# Nanobody recognition of the ferrous iron transport protein A from Bacillota: mutations at the binding interface

## The starting design and its pose

The target was ferrous iron transport protein A from Bacillota, a small protein associated with bacterial uptake of ferrous iron; the sequence used may be a single domain of it.

Target sequence: MPLYDREQKSLCQIESLPQVSLLKSLGLRQGAVVSVLSKQPLGGPIVIKIGNRHIAIAKDLADQIEVREMN

The binder was a nanobody of 120 residues, numbered here sequentially along the chain rather than by an antibody scheme.

Starting design: QVQLQESGGGLVQAGGSLRLSCAASGRTFSKSSSAWFRQTPGKEREFVAAIISPGSSALYADSVKGRLTISRGNAKNTVSLQMNVLKPDDTAVYYCAAELPGVKKPTLYWGQGTQVTVSS

Co-folded model of the target and the binder:
């Protein structure tokens, strides 16, 4: 399911994302564990924690990142 | 040789604005993913913003979201960082980075940096 469709709750694991080295350099890669911290209303960015970074991701990019729920 | 050149840095009072620009000499990088990082002395470079290709999807460090905006230039060969409501904590050297073709694989190229100083 798309990252943007996740609510602030549990951890997610990235299954697929755009193949961009810049994303990888930020820790955004297949298999990475992220937690959703918040989501801005009205289609605003989703804020995640990955490693020690808090990153706000625009909806259109977050829609291209596929995740699975972690138990 | 490809070189990235930042411009637009300077001294500004807290609450003020600056617009940084980054250009590649002699080539178009409007199709490249690009980013801004910043660094203060004694600390590691900190991610600020990125714009991802293909398209124009953006990412921001949460600490700058809503104040800083990354965008591509109209004509072609620039990426910009609009900086609003600046705080003393935004004082740093700002570096442009872009993913460009390297010898074996796409490689991040870095500019020389531009100083931004925010006084209270």
């Amino acid at each position: 399911m798309p990252l943007y469709d996740r609510e602030q709750k549990s951890l997610c694991q990235i299954e697929s994302l755009p193949q961009v080295s810049l994303l990888k350099s930020l820790g955004l890669r297949q298999g990475a564990v992220v937690s959703v911290l918040s989501k801005q209303p009205l289609g605003g960015p989703i804020v995640i924690k990955i490693g020690n970074r808090h990153i706000a991701i625009a909806k259109d990019l977050a829609d291209q990142i596929e995740v699975r729920e972690m138990n | 040789q490809v070189q990235l050149q930042e411009s637009g840095g300077g001294l500004v009072q807290a609450g003020g604005s600056l617009r940084l620009s980054c250009a590649a000499s002699g080539r178009t990088f409007s199709k490249s993913s690009s980013a801004w990082f910043r660094q203060t002395p004694g600390k590691e470079r900190e991610f600020v913003a990125a714009i991802i290709s293909p398209g124009s999807s953006a990412l921001y460090a949460d600490s700058v979201k809503g104040r800083l905006t990354i965008s591509r230039g109209n004509a072609k060969n620039t990426v910009s960082l609009q900086m609003n409501v600046l705080k003393p904590d935004d004082t740093a050297v700002y570096y442009c980075a872009a993913e460009l073709p390297g010898v074996k694989k796409p490689t991040l190229y870095w500019g020389q940096g531009t100083q931004v100083t925010v006084s209270s």

All structures and all effects on binding described here were computed by a structure prediction model, and none was measured in the laboratory.

In the starting pose, the nanobody covered a largely hydrophobic surface of the target, made up of a helix around L22 and L26, strands around V47 and I55, and a second helix carrying D60 and L61. CDR2 lay at the centre. Its L59 packed against the target's L23, I55, I57 and L61, its I52 against V20 and L23, and its S57 hydrogen-bonded to D60 while touching L61. The backbones of binder residues A58, Y60 and D62 paired with those of target residues A58, A56 and H54. From CDR3, E99 hydrogen-bonded to S21 and to the backbone of S21 and L22, and L108 packed on L22, as did A35 from CDR1. Framework residue F47 rested on L26.

Each mutant below was built from the reference, meaning the best predicted design up to that point, and was compared with it. A mutant replaced the reference only when it was predicted to be better.

## L59->K

The first mutation replaced L59, at the centre of CDR2, with lysine. The mutant was a much poorer predicted binder, and the starting design remained the reference. L59 had filled a greasy patch formed by the target's L23, I55, I57 and L61. For K59 the model settled on no trustworthy placement, so no new contacts can be described. A likely reason is that a charged side chain is costly to bury among aliphatic ones.

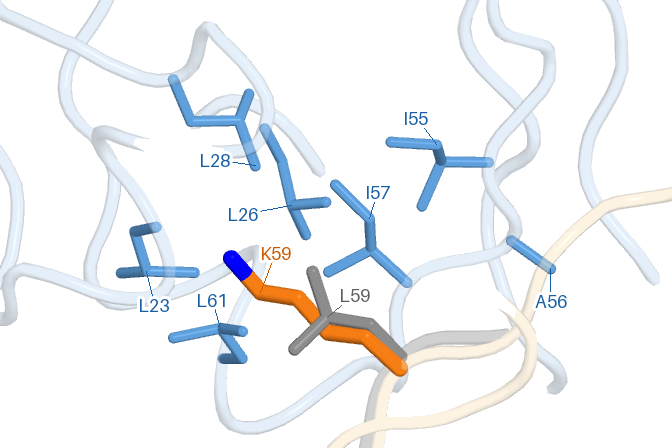
Close-up of L59->K, with the mutant laid onto the earlier design's pose: the old side chain is gray, the new one orange, and the target's residues, including L23, I55, I57 and L61, blue. Only one of the repeated predictions is pictured each time, with dashes for its possible hydrogen bonds; some don't hold up in repeat predictions, and the text doesn't count them.

## S57->T

S57, also in CDR2, was changed to threonine. This mutant was predicted to bind more weakly, and the reference was kept. S57 had hydrogen-bonded to the target's D60 and packed on L61; T57 kept only the packing. Elsewhere, S33 of the binder gained contact with L22. Threonine still has a hydroxyl group, so the lost hydrogen bond may reflect the extra bulk of its methyl group.

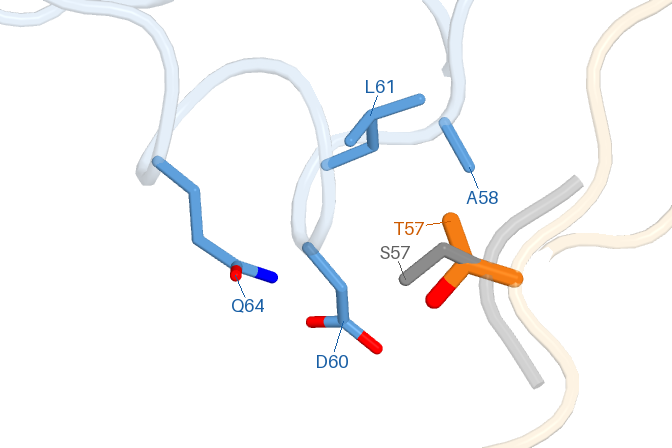
Close-up of S57->T with the target's A58, D60, L61 and Q64.

## E99->L

In CDR3, E99 was replaced by leucine. The result was a poorer predicted binder, which was not carried forward. The glutamate side chain had hydrogen-bonded to S21 and to the backbone of S21 and L22 at the start of the target's helix. L99 instead packed on L22, while the binder's own L108 lost its contact with that residue. Leucine's side chain cannot form hydrogen bonds, which probably explains at least part of the loss.

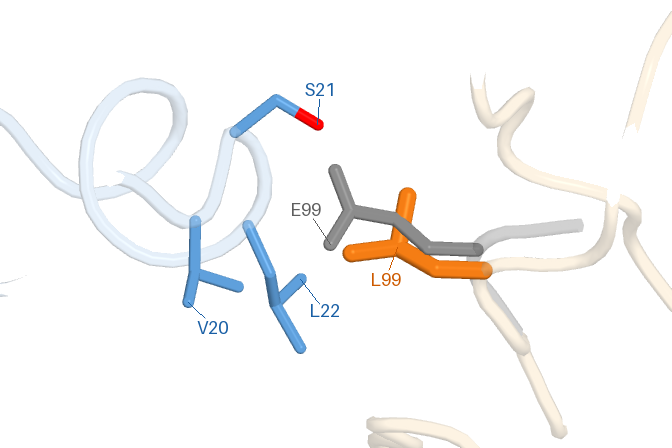
Close-up of E99->L with the target's V20, S21 and L22.

## S57->D/L59->A

Two CDR2 mutations were made together here: S57 to aspartate and L59 to alanine. The double mutant was predicted to bind far more weakly, and the reference stood. The original pair had supplied the hydrogen bond to D60 and the packing on L23, I55, I57 and L61. Neither new side chain was placed reliably. D57 would bring a negative charge towards the target's acidic D60, and A59 would fill much less space than leucine; either could have contributed, and the pair does not separate them.

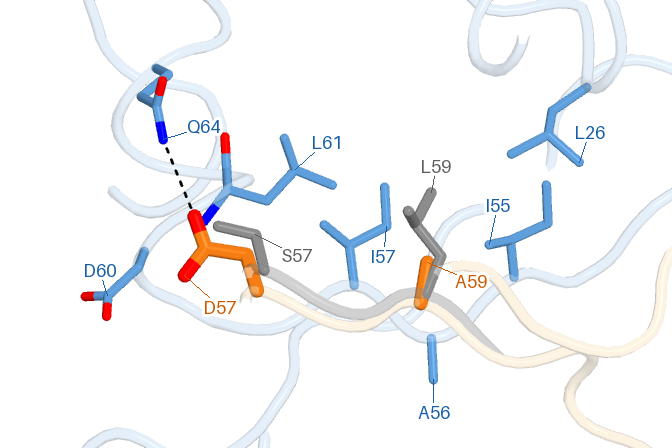
Close-up of S57->D/L59->A with target residues including I55, I57, D60 and L61.

## S57->D/E99->L

The next mutant combined S57->D in CDR2 with E99->L in CDR3. It was a much poorer predicted binder, so the reference was again unchanged. The polar contacts of S57 with D60, and of E99 with S21 and L22, were both put at risk, and the model gave no dependable position for either replacement. E99->L alone had already been predicted to be harmful, though less severely. The larger drop is consistent with an added cost from placing aspartate near D60, but S57->D was not tested alone.

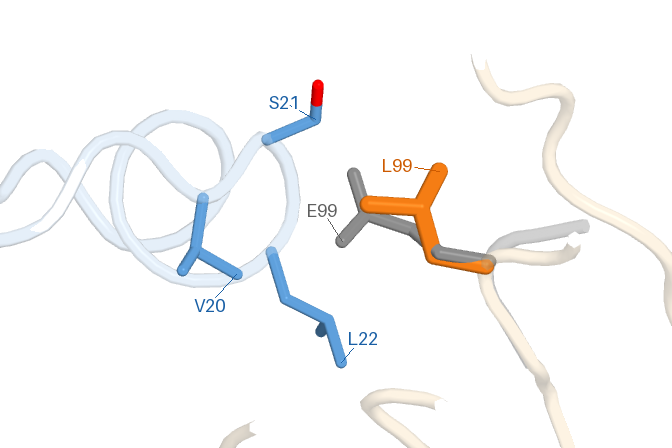
Close-up of the E99->L mutation from this double mutant, laid onto the earlier design's pose, with the target's V20, S21 and L22.

## L59->F

L59 was next changed to phenylalanine, which is hydrophobic but larger and aromatic. This mutant too was predicted to bind much more weakly, and it was set aside. The leucine had touched L23, I55, I57 and L61, whereas F59 had no pose that could be relied on. Since phenylalanine is as greasy as the site would seem to require, its size and flat ring are the more probable problem.

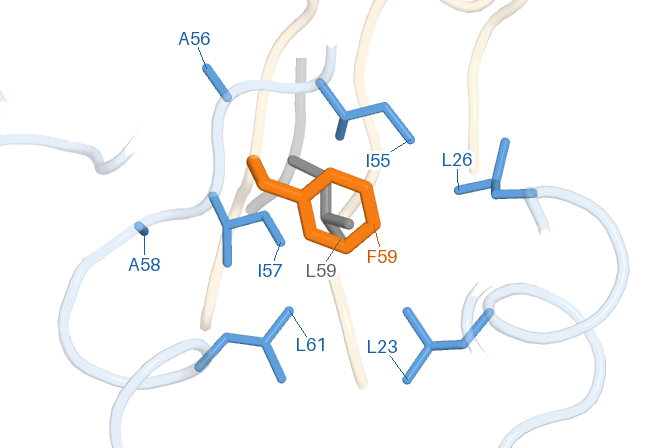
Close-up of L59->F with target residues including L23, I55, I57 and L61.

## G55->R/E99->D

This mutant paired G55->R, in CDR2, with E99->D, in CDR3. It was a better predicted binder and became the new reference. G55 had made no lasting contact with the target; R55 came only marginally within reach of D60 and Q64. D99, one carbon shorter than glutamate, still packed on S21 and hydrogen-bonded to the backbone of L22, though it lost the other hydrogen bonds of E99. Framework residue F47 also gained packing on I55. An arginine near an acidic residue is plausibly favorable, but the faint contact makes this a weak explanation, and the gain cannot be assigned to either mutation.

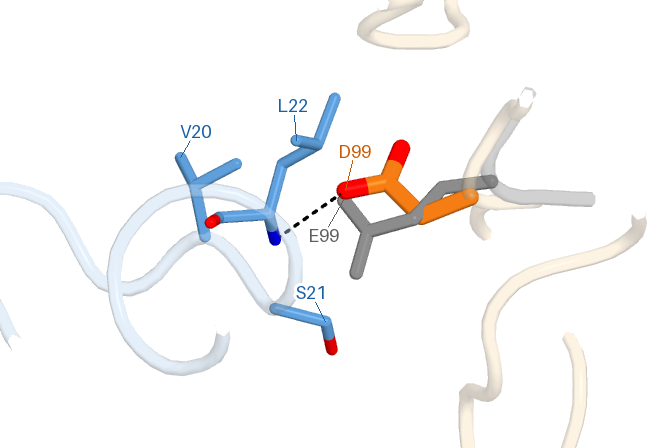
Close-up of E99->D with the target's V20, S21 and L22.

## S33->R/L108->I

S33 in CDR1 was changed to arginine and L108 in CDR3 to isoleucine. Together they gave a much poorer predicted binder, and the G55->R/E99->D design stayed as the reference. Both original residues had packed on the target's L22, and neither replacement had a credible placement. The large, charged arginine seems the more drastic change beside a leucine, but the two mutations were not tested apart.

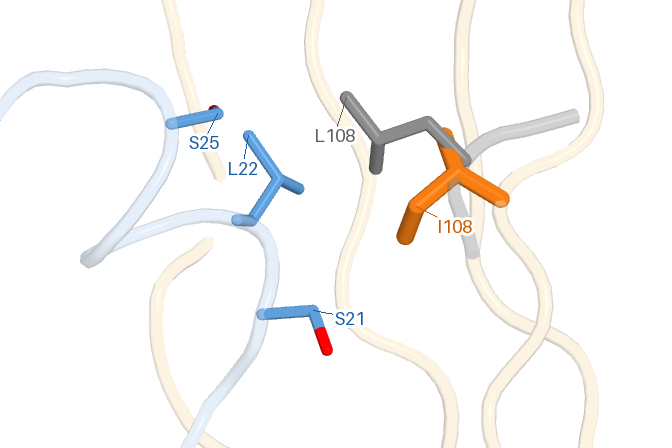
Close-up of L108->I, with the mutant laid onto the earlier design's pose, showing the target's S21, L22 and S25.

## A58->L

The binder's A58, in CDR2, was replaced by leucine. The mutant was predicted to bind more tightly, and it took over as the reference. Before and after, the residue's backbone hydrogen-bonded to the backbone of the target's own A58. No new contact was recorded for the larger side chain, so the contacts do not explain the improvement.

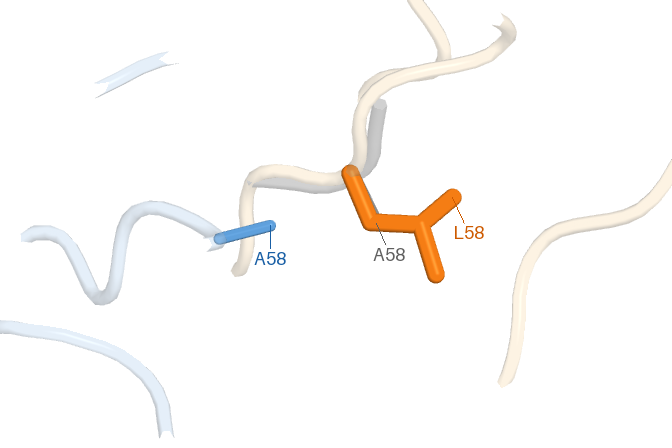
Close-up of the binder's A58->L with the target's A58.

## L108->W

L108 in CDR3 was changed to tryptophan. The predicted loss was large, and the reference was retained. W108 still packed on L22, as the leucine had, but the binder's D99 no longer hydrogen-bonded to the backbone of L22. The bulk of tryptophan may have disturbed this tightly shared corner.

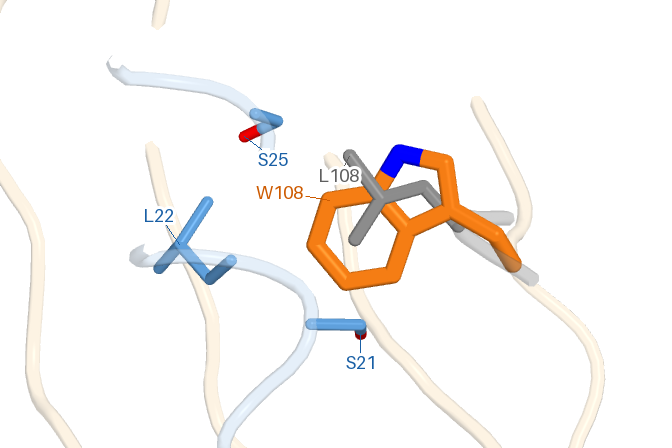
Close-up of L108->W with the target's S21, L22 and S25.

## P54->S/P101->E

Two prolines were replaced, P54 in CDR2 by serine and P101 in CDR3 by glutamate. The double mutant was a poorer predicted binder and was not adopted. None of the four side chains, old or new, held a steady contact with the target, so the contacts offer no reason for the loss. It could stem from a change in the loops themselves, but that remains a guess.

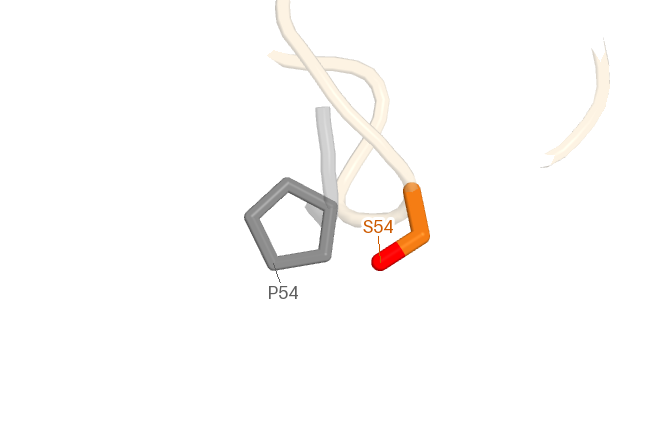
Close-up of P54->S, where no target residue is close enough to be drawn.

## R55->N/P106->N

R55 in CDR2 and P106 in CDR3 were both changed to asparagine. The pair was predicted to be harmless, without improving on the reference, which was kept. N55 stayed at the fringe of D60 and Q64, as R55 had been. N106 added a light touch on K24 to the slight one that P106 had made on S21. D99 lost its hydrogen bond to the backbone of L22, apparently without a net cost in this setting.

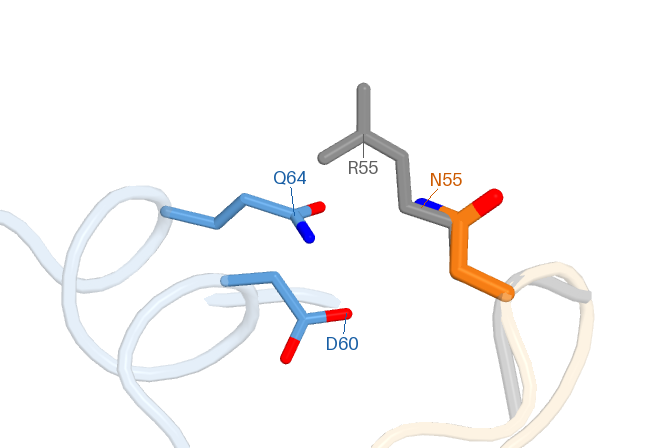
Close-up of R55->N with the target's D60 and Q64.

## K31->T/S34->M

In CDR1, K31 became threonine and S34 became methionine. This mutant was predicted to bind about as well as the reference, which stayed in place. Position 31 had no lasting contact with the target in either form, and position 34 only grazed L22 in both. D99 gained some packing on L22. The small part these positions played at the interface fits the neutral outcome.

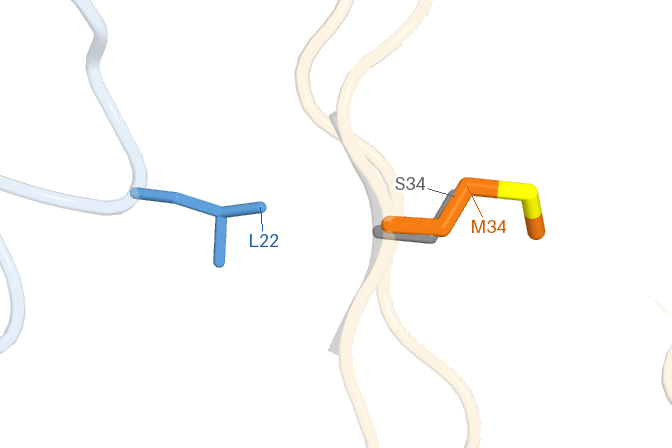
Close-up of S34->M with the target's L22.

## R55->E

R55 was changed to glutamate, reversing its charge. The mutation was predicted to be essentially neutral, and the reference was not replaced. E55 remained faintly in contact with D60 but no longer reached Q64, while D99 gained packing on L22. Placing a negative charge near acidic D60 might have been expected to hurt; that it did not suggests that the side chain at position 55 interacted only weakly with the target.

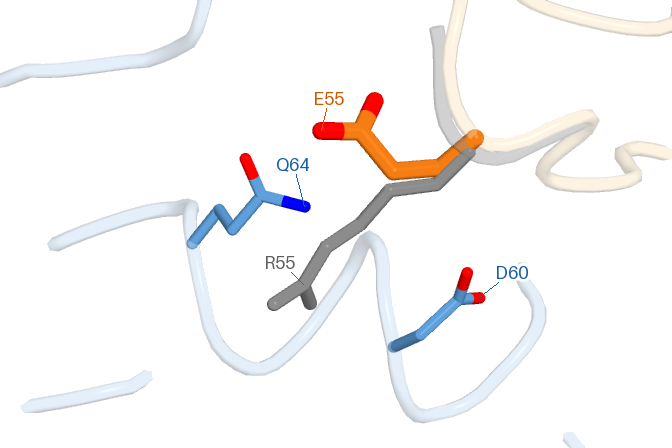
Close-up of R55->E with the target's D60 and Q64.

## A35->Q/S57->R

A35 in CDR1 was replaced by glutamine and S57 in CDR2 by arginine. The double mutant was predicted to be a poorer binder, and the reference was kept. The binder adopted a different pose. A35 had packed on L22, whereas Q35 hydrogen-bonded to the backbone of A56 and packed on that residue. S57 had held D60 and L61, whereas R57 made only slight contact with S25. Two larger polar side chains may not have fitted the original arrangement, though the share of each is unknown.

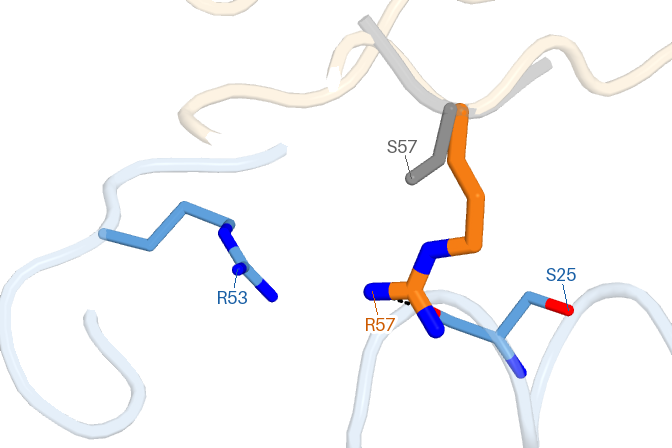
Close-up of S57->R, with the old binder laid onto the new pose, showing the target's S25 and R53.

## L59->I/D99->S

This mutant joined L59->I in CDR2 with D99->S in CDR3. It was predicted to match the reference, which therefore stood. I59 kept its packing on I55 and L61 but lost L23 and I57. S99 hydrogen-bonded to the backbone of L22 and packed on S21 and L22, whereas D99 had hydrogen-bonded to the backbone of both. P106 gained packing on K24, and L108 on S25. These new contacts may have offset the losses. Isoleucine is also close to leucine in size and greasiness, but with two mutations present its own effect is not isolated.

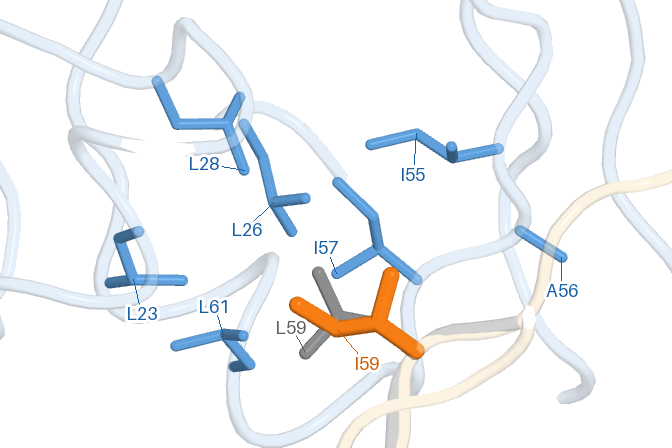
Close-up of L59->I with target residues including L23, I55, I57 and L61.

## P106->N

P106 in CDR3 was changed to asparagine, this time alone. The predicted effect was negligible, and the reference was left as it was. The proline had brushed S21; N106 brushed both S21 and K24. Contacts this slight would be expected to matter little.

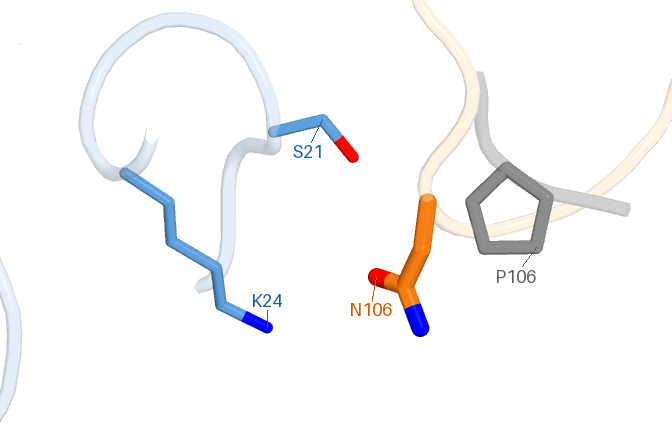
Close-up of P106->N with the target's S21 and K24.

## The final design

The best predicted design was therefore the A58->L mutant, which also carried G55->R and E99->D.

Final design: QVQLQESGGGLVQAGGSLRLSCAASGRTFSKSSSAWFRQTPGKEREFVAAIISPRSSLLYADSVKGRLTISRGNAKNTVSLQMNVLKPDDTAVYYCAADLPGVKKPTLYWGQGTQVTVSS

It was a far better predicted binder than the starting design, and its modelled interface was confident. L59 still packed on L23, I55, I57 and L61, S57 still hydrogen-bonded to D60, and D99 hydrogen-bonded to the backbone of S21 and L22. S33, A35 and L108 gathered around L22, while F37 and F47 covered L26.

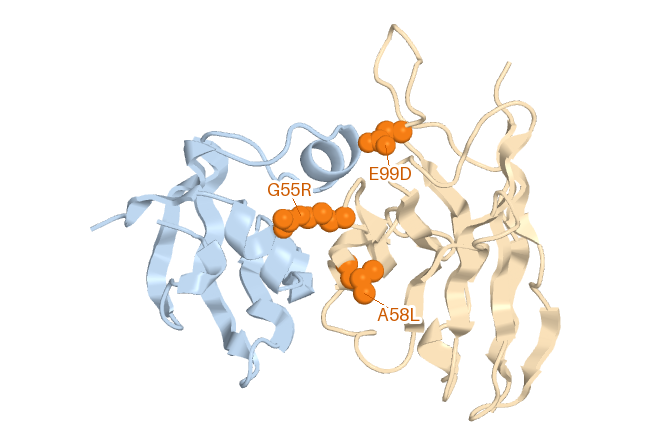
The whole final complex, with the target in pale blue, the binder in pale orange, and the side chains that differ from the starting design as orange spheres.

## What this target wants from a binder

The predictions favored a binder that places a compact aliphatic side chain at position 59, among the target's L23, I55, I57 and L61. Leucine served best there. Lysine and phenylalanine were each strongly disfavored, and alanine appeared only in a failing pair. Isoleucine was tolerated alongside D99->S, so it remains a possible alternative rather than a proven one.

At position 57, serine was favored for its hydrogen bond to D60. Even threonine was predicted to be harmful, and aspartate and arginine appeared only in poorer double mutants. At position 99, the predictions favored a short polar side chain facing S21 and L22. Aspartate was part of an improved pair and serine of a neutral one, whereas leucine was harmful by itself.

Around L22, leucine was favored at position 108 and tryptophan strongly disfavored. Arginine at 33 and glutamine at 35 are best treated with caution, since each was tested only beside another mutation. Leucine at position 58 was favored on its own, for reasons the contacts do not show.

The edge of the interface was more permissive. Arginine and glutamate at position 55 were predicted to be about equal, and asparagine at 106 was harmless. The P54->S/P101->E pair is a reminder that residues without target contacts can still matter. Overall, the predictions favored keeping the hydrophobic centre compact and uncharged, preserving the small polar contacts beside it, and exploring more freely at the rim.